Mutating a nanobody against a KOW domain-containing protein

The starting design is a nanobody that meets its target, a KOW domain-containing protein, with all three CDR loops.

Target: MKFTTGKYVEVNGTKFYQGERVQVVSKSGQGYVGRIIDIDDNSIHLNVIGISWEIQAFFDTIEYIGRAE

Starting nanobody: QVQLVESVGGLVQPGDSLRLSCAASGPTANKYSYAWFRQVPGKEREFVSHILSERRIKYADSVEGRFTISRDSAKRTVYLQMNTLAPEDTAAYYCAAINWARAGRPPEEAVDSWGQGTLVTVSS

In silico complex, binder last:
Amino acid sequence: MKFTTGKYVEVNGTKFYQGERVQVVSKSGQGYVGRIIDIDDNSIHLNVIGISWEIQAFFDTIEYIGRAE
Amino acid sequence: QVQLVESVGGLVQPGDSLRLSCAASGPTANKYSYAWFRQVPGKEREFVSHILSERRIKYADSVEGRFTISRDSAKRTVYLQMNTLAPEDTAAYYCAAINWARAGRPPEEAVDSWGQGTLVTVSS
């Protein structure tokens, strides 16, 4: 799985932009649905309803990312 | 796994400044975000600050404007600059490695590794 940074992340030809709702699943199997609020060189940052902590999901710990609707 | 070692704290006077450091080691150190917590004896550990990136930093209301968290990735070190210290800041300070996969749990359960804790005493 390959990521590019900036205002979007690209995974296998699919771009995920800041502001989009996504599902992320960690390599340990735990998953969240949240809004991308920032993207940096090694991670995406998510807000998830019901979680008071901002989530920083590191690219190399992500098993799956998909658009949520 | 990540191992965390805090610098030595200290005894200071009200109005003084103190800088804490936390050295992170291990092959997964770059796969965590980092936070500082503190604990007054007999009370629950409380959140102080969390650094995710230079652009994404959070502080507890009680320390905002006085404390600054930063990170030097090259040195694998997290810092807490504590200015304008008051007796209410007296506590054991803990560095913590935050695992995003456990974020749906209480904050202390999202921590994969804690530092040993370092005592900061501000005289009254």

Numbering is sequential along each chain, with no antibody scheme. In CDR3, Trp100 lies against target Val24, Ser26, Tyr32, Ile55, Gln56, Ala57 and Ile62 and hydrogen-bonds to Thr61. The nanobody's His50, Ile98 and Pro107 gather around target Trp53, while its Arg55, Arg56 and Lys31 pair with target Asp38, Glu54 and Asp60, respectively. Every structure and effect on binding here comes from computation, not experiment. Mutations are in the nanobody, and the baseline is the best design so far.

1. W100F+A101L is predicted to diminish binding sharply, and the mutant finds no reliable pose. Phenylalanine is smaller than Trp100 and cannot make its hydrogen bond to target Thr61. Leucine also adds bulk where Ala101 makes a backbone hydrogen bond with target Tyr32, so either could be responsible.

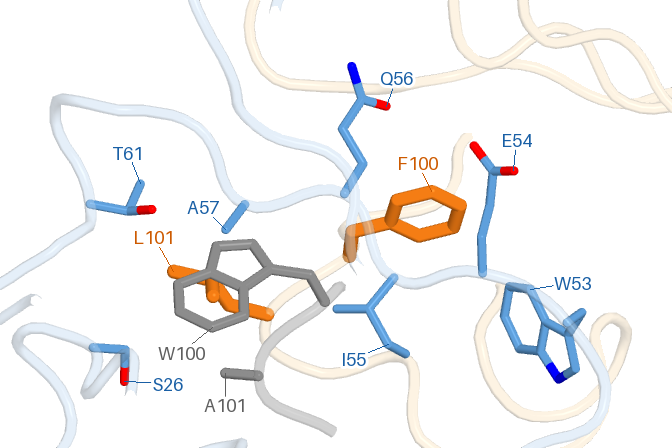
W100F+A101L near target Ser26, Ile55, Gln56 and Thr61, with old side chains gray, new ones orange and target residues blue. Only one of the repeated predictions is pictured each time, with dashes for its possible hydrogen bonds; only those that persist from model to model count as bonds in the text.

2. R56E+W100L is far less likely to bind, by the model, which cannot place it with confidence. Glutamate puts a negative charge where Arg56 bridges to target Glu54, probably causing repulsion, and leucine offers much less surface than tryptophan.

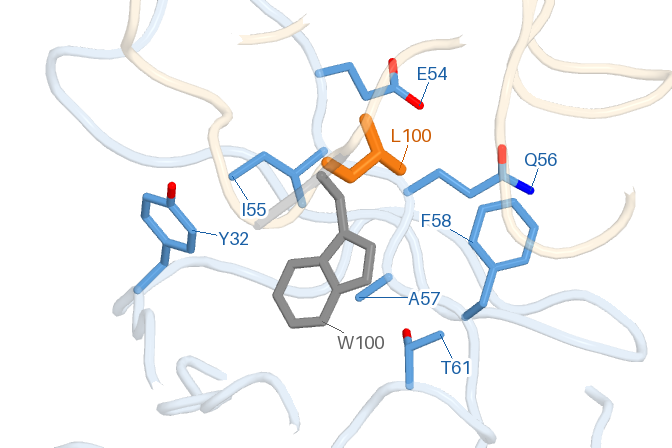
W100L laid onto the baseline pose, near target Tyr32, Ile55, Ala57 and Thr61.

3. S33E+R56Y+P107T brings a large predicted loss and no dependable complex. Tyrosine cannot supply Arg56's charge, threonine replaces a proline ring resting on target Trp53, and glutamate adds an acid near target Gln56 and Phe58.

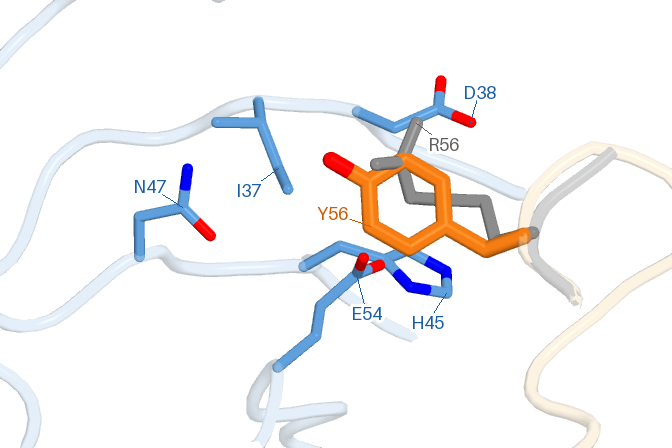
R56Y laid onto the baseline pose, near target Ile37, Asp38, His45 and Glu54.

4. L52K+R55T+R56K is also predicted to diminish binding greatly, leaving the pose uncertain. Threonine cannot keep Arg55's salt bridge to target Asp38, and lysine at 52 brings charge where leucine covers target His45, Glu54 and Gln56. Lys56 stays positive but lacks arginine's flat guanidinium group.

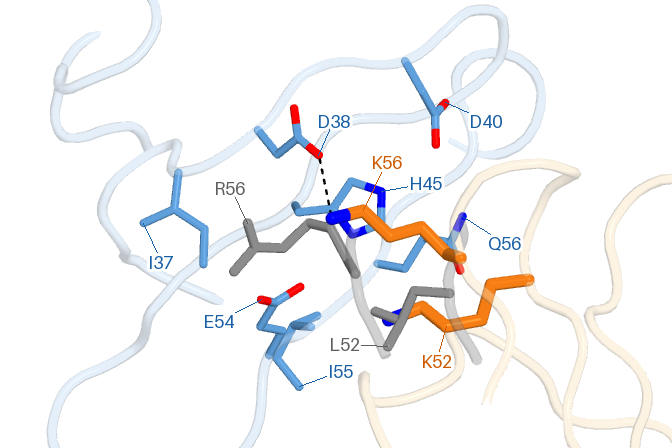
L52K and R56K among target Asp38, His45, Glu54 and Gln56.

5. With S33H+L52T+W100Q, binding is much less likely, by the model, and no convincing arrangement emerges. Polar glutamine seems a poor substitute for Trp100 on its largely nonpolar patch, though the shorter Thr52 and bulkier His33 may contribute.

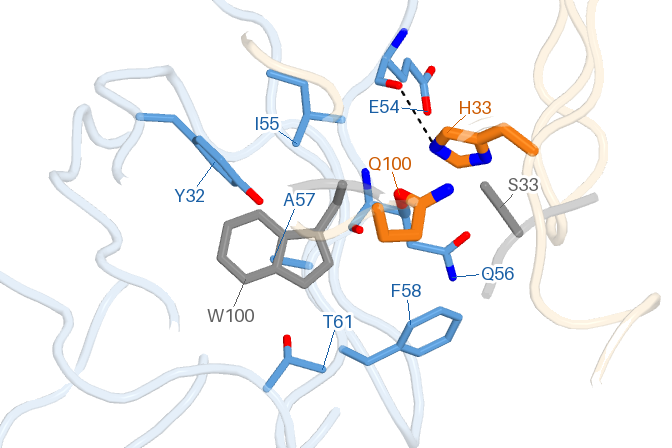
W100Q and S33H near target Tyr32, Ile55, Gln56 and Phe58.

6. K31Q+Y32M+A110F is predicted to boost binding and becomes the baseline. Ala110 had no stable contact, whereas Phe110 reaches target Tyr32, Trp53 and Ile55. That packing may outweigh the lost salt bridge to target Asp60, which Gln31 still touches. Met32, like the tyrosine it replaces, only grazes target Phe58.

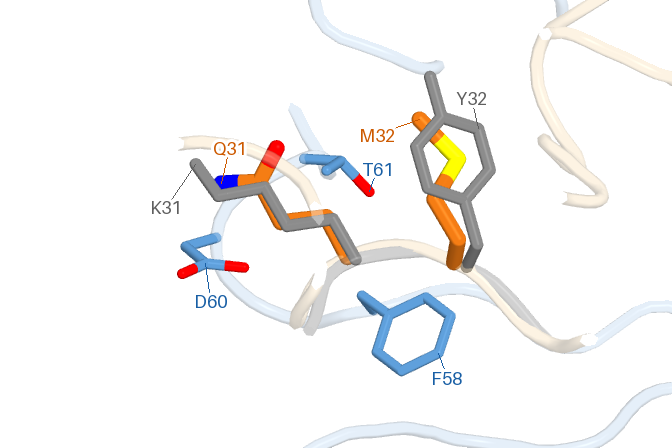
K31Q and Y32M beside target Phe58, Asp60 and Thr61.

7. M32Y+P106Y is far more likely to bind, by the model, and is carried forward. The restored Tyr32 remains peripheral. Pro106 lay against target Trp53, but Tyr106 rests on target Ser52, and neighboring Arg105 gains hydrogen bonds to that serine, including a backbone-to-backbone link. Ile98 also regains target Trp53. Removing proline's constraint plausibly lets CDR3 settle against this target loop.

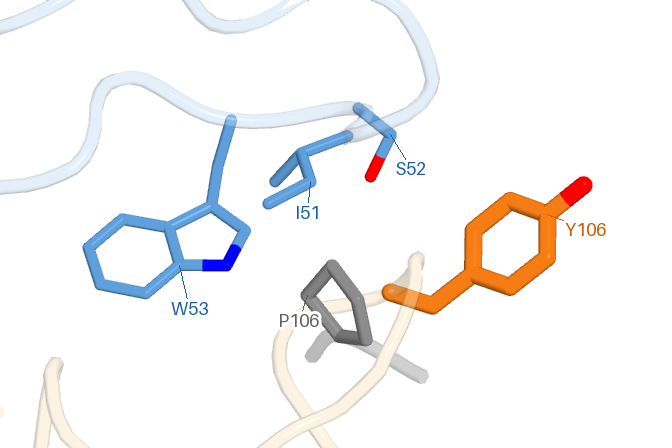
P106Y beside target Ile51, Ser52 and Trp53.

8. For S33T+R56L+R105G, predicted binding falls steeply and no pose is trustworthy. Leucine cannot form the salt bridges that Arg56 now makes with target Asp38 and Glu54. Glycine at 105 may loosen the backbone bonded to target Ser52, while position 33 has only glancing contacts.

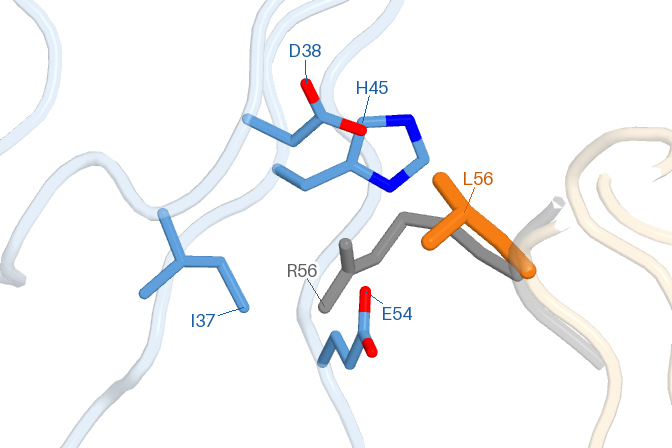
R56L laid onto the baseline pose, near target Ile37, Asp38, His45 and Glu54.

9. Q31K+L52Q+E54N is predicted to diminish binding greatly, even though Lys31 recovers the salt bridge to target Asp60. Gln52 loses leucine's contact with target Trp53 and trades a backbone hydrogen bond with Gln56 for a bond to the target's Glu54 backbone. The nanobody's own residue 54 has no lasting contact either way. These shifts do not explain so large a loss.

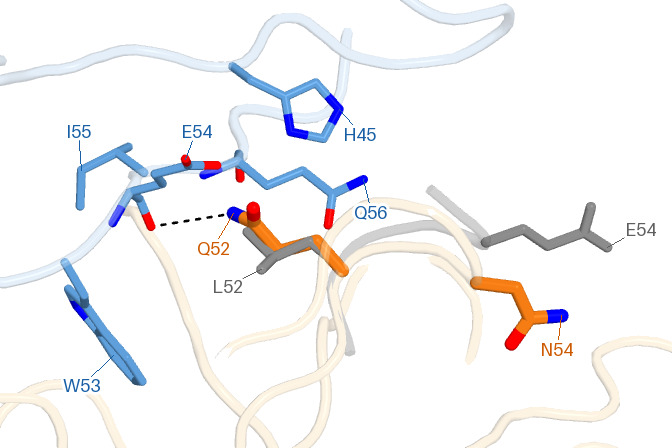
L52Q and E54N near target His45, Trp53, Glu54 and Gln56.

10. Y32V+S53G+F110T is less likely to bind, by the model. Thr110 keeps target Trp53 but gives up Phe110's contacts with Ile51 and Ile55, and the nanobody's His50 and Ile98 both leave that tryptophan. New hydrogen bonds from Gly53 and Ser33 to target Gln56 apparently do not compensate. Val32 stays marginal.

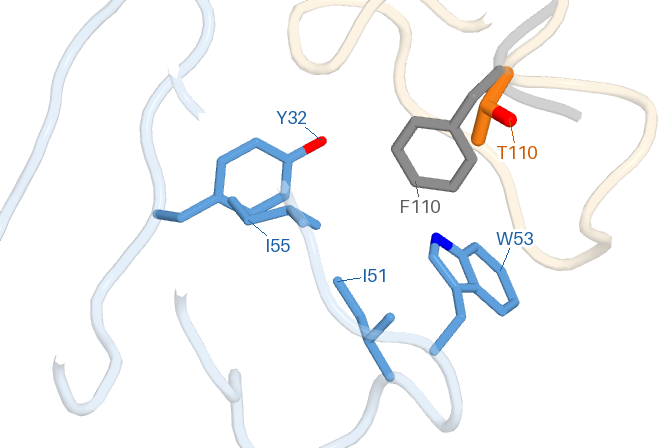
F110T near target Tyr32, Ile51, Trp53 and Ile55.

11. L52Q+S53T+E54N is predicted to diminish binding. Gln52 again bonds to the target's Glu54 backbone and loses Trp53, while Thr53 merely brushes target Asp40 and His45. The nanobody's Lys58 gains a hydrogen bond to the target's Ser52 backbone, and Asn54 makes no stable contact. No clear cause stands out.

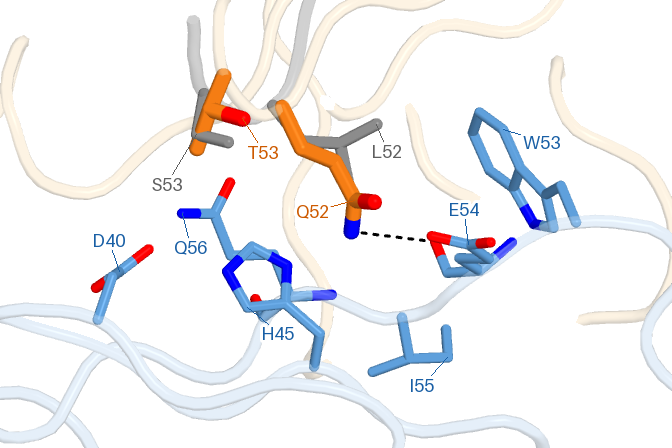
L52Q and S53T near target Asp40, His45, Glu54 and Gln56.

12. A101L+Y106F+F110I makes binding far less likely, by the model. Phe106 loses the contact with target Ser52, suggesting that tyrosine's hydroxyl helps seat the ring. Ile110 retains only target Trp53, and Arg102 loses its backbone hydrogen bond with target Tyr32. Despite its bulk, Leu101 only skims the target.

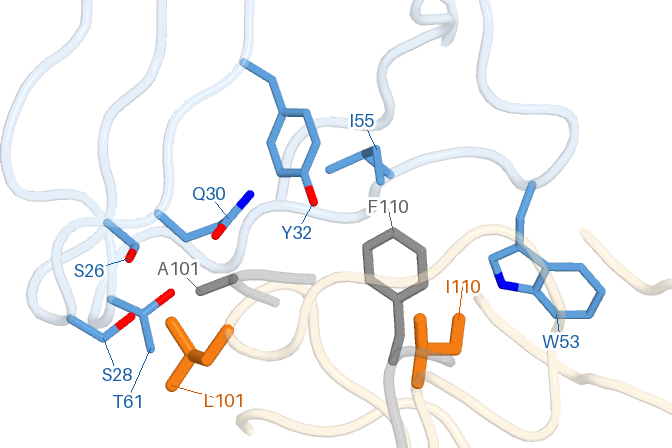
F110I and A101L near target Ser26, Gln30, Tyr32, Trp53 and Ile55.

13. N30D+S53A+A101S produces a large predicted drop that the contacts leave unexplained. Before and after, residue 30 lightly touches target Asn42 and Phe58, residue 53 sits by target Asp40, and residue 101 skirts target Ser26, Ser28 and Gln30.

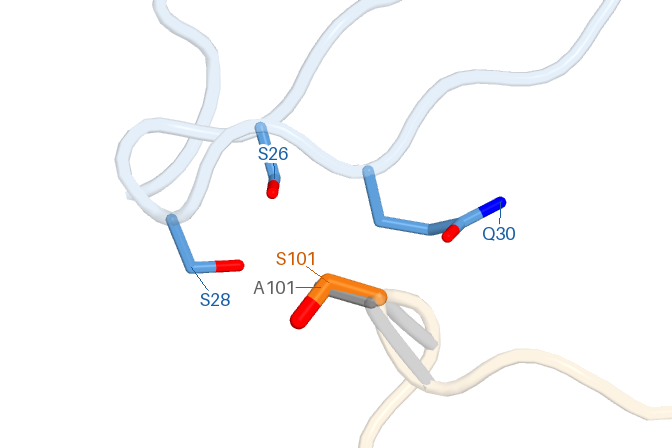
A101S beside target Ser26, Ser28 and Gln30.

14. L52Q+S53T+F110A is predicted to boost binding and becomes the baseline. Gln52 bonds to the target's Glu54 backbone and lies against Gln56, with Thr53 at the fringe. Ala110 contacts only target Trp53, but Trp100, Ala101 and Ala103 gain backbone hydrogen bonds with target Tyr32 as Arg102 loses its own. The smaller residue may let CDR3 reseat. Mutant 11 shares L52Q+S53T, so the difference lies in having Ala110, keeping the nanobody's Glu54, or both.

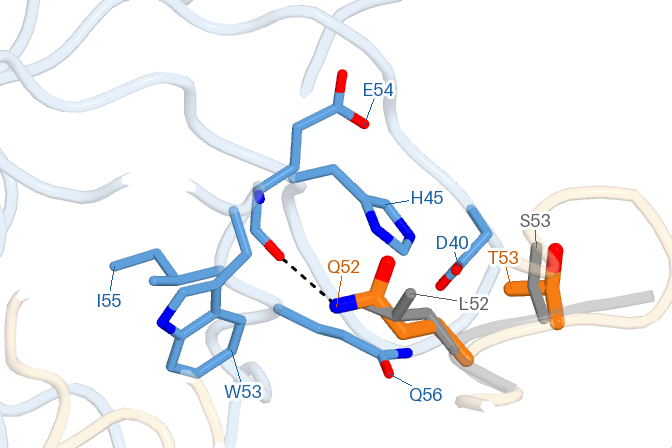
L52Q and S53T near target His45, Trp53, Glu54 and Gln56.

15. Y32F+Q52S+A101K is much less likely to bind, by the model, and has no well-defined pose. Serine is probably too short to reproduce Gln52's hydrogen bond, and lysine may crowd the turn where Ala101 meets target Tyr32. Phe32 removes a hydroxyl from a peripheral side chain.

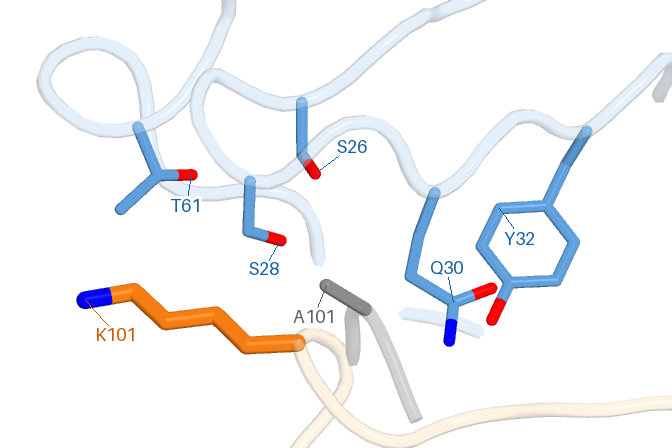
A101K near target Ser26, Gln30, Tyr32 and Thr61.

16. Y32F+W100F+R105L is predicted to diminish binding severely, again without a credible pose. Phe100 lacks tryptophan's breadth and its ring NH for target Thr61. Leu105 could also disturb the pairing with target Ser52, while position 32 only grazes target Phe58.

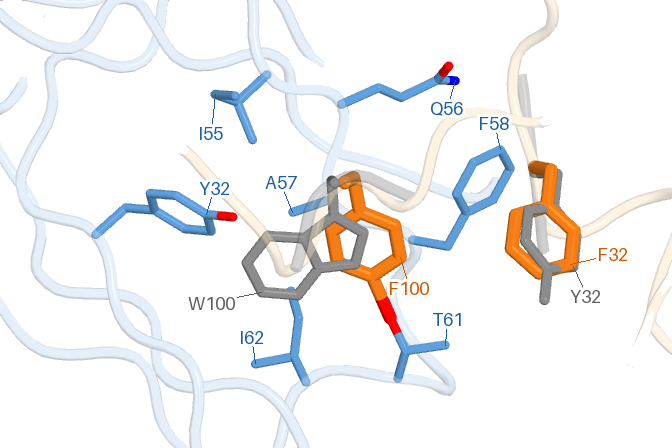
W100F and Y32F near target Tyr32, Ile55, Phe58 and Thr61.

Mutant 14 is the best overall, with a confidently modelled interface and predicted binding far above the start. Its net changes are K31Q+L52Q+S53T+P106Y.

Final nanobody: QVQLVESVGGLVQPGDSLRLSCAASGPTANQYSYAWFRQVPGKEREFVSHIQTERRIKYADSVEGRFTISRDSAKRTVYLQMNTLAPEDTAAYYCAAINWARAGRYPEEAVDSWGQGTLVTVSS

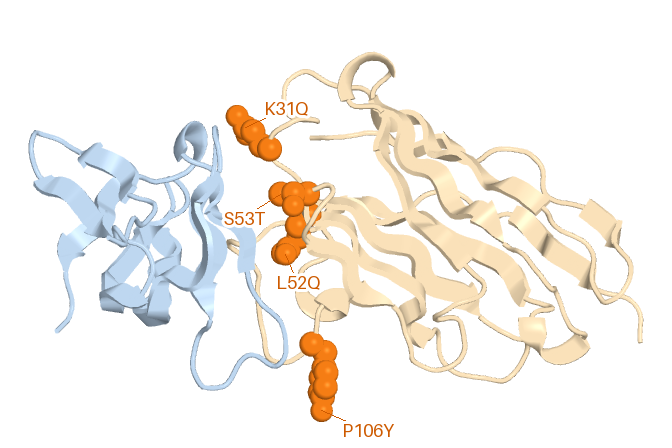
The final complex, with the target pale blue, the nanobody pale orange and side chains that differ from the start as orange spheres.

The predictions favor tryptophan at nanobody position 100, spanning the patch around target Val24, Tyr32 and Ile55, and arginines at 55 and 56 facing the acidic Asp38 and Glu54. They also favor His50, Ile98 and Pro107 around target Trp53, Arg105 and Tyr106 along target Ser52, and a compact alanine at 101 beside target Tyr32. Glutamine suits position 52 when accompanied by Thr53, Glu54 and Ala110 on the nanobody. At 110, both alanine and phenylalanine appear in improved designs, and the salt bridge from position 31 looks dispensable.

The main things to avoid are replacing Trp100 or Arg56, which always accompanies loss of a reliable pose, and changing Ala101, which always accompanies a large predicted loss. Because every mutant combines several changes, these preferences remain inferences.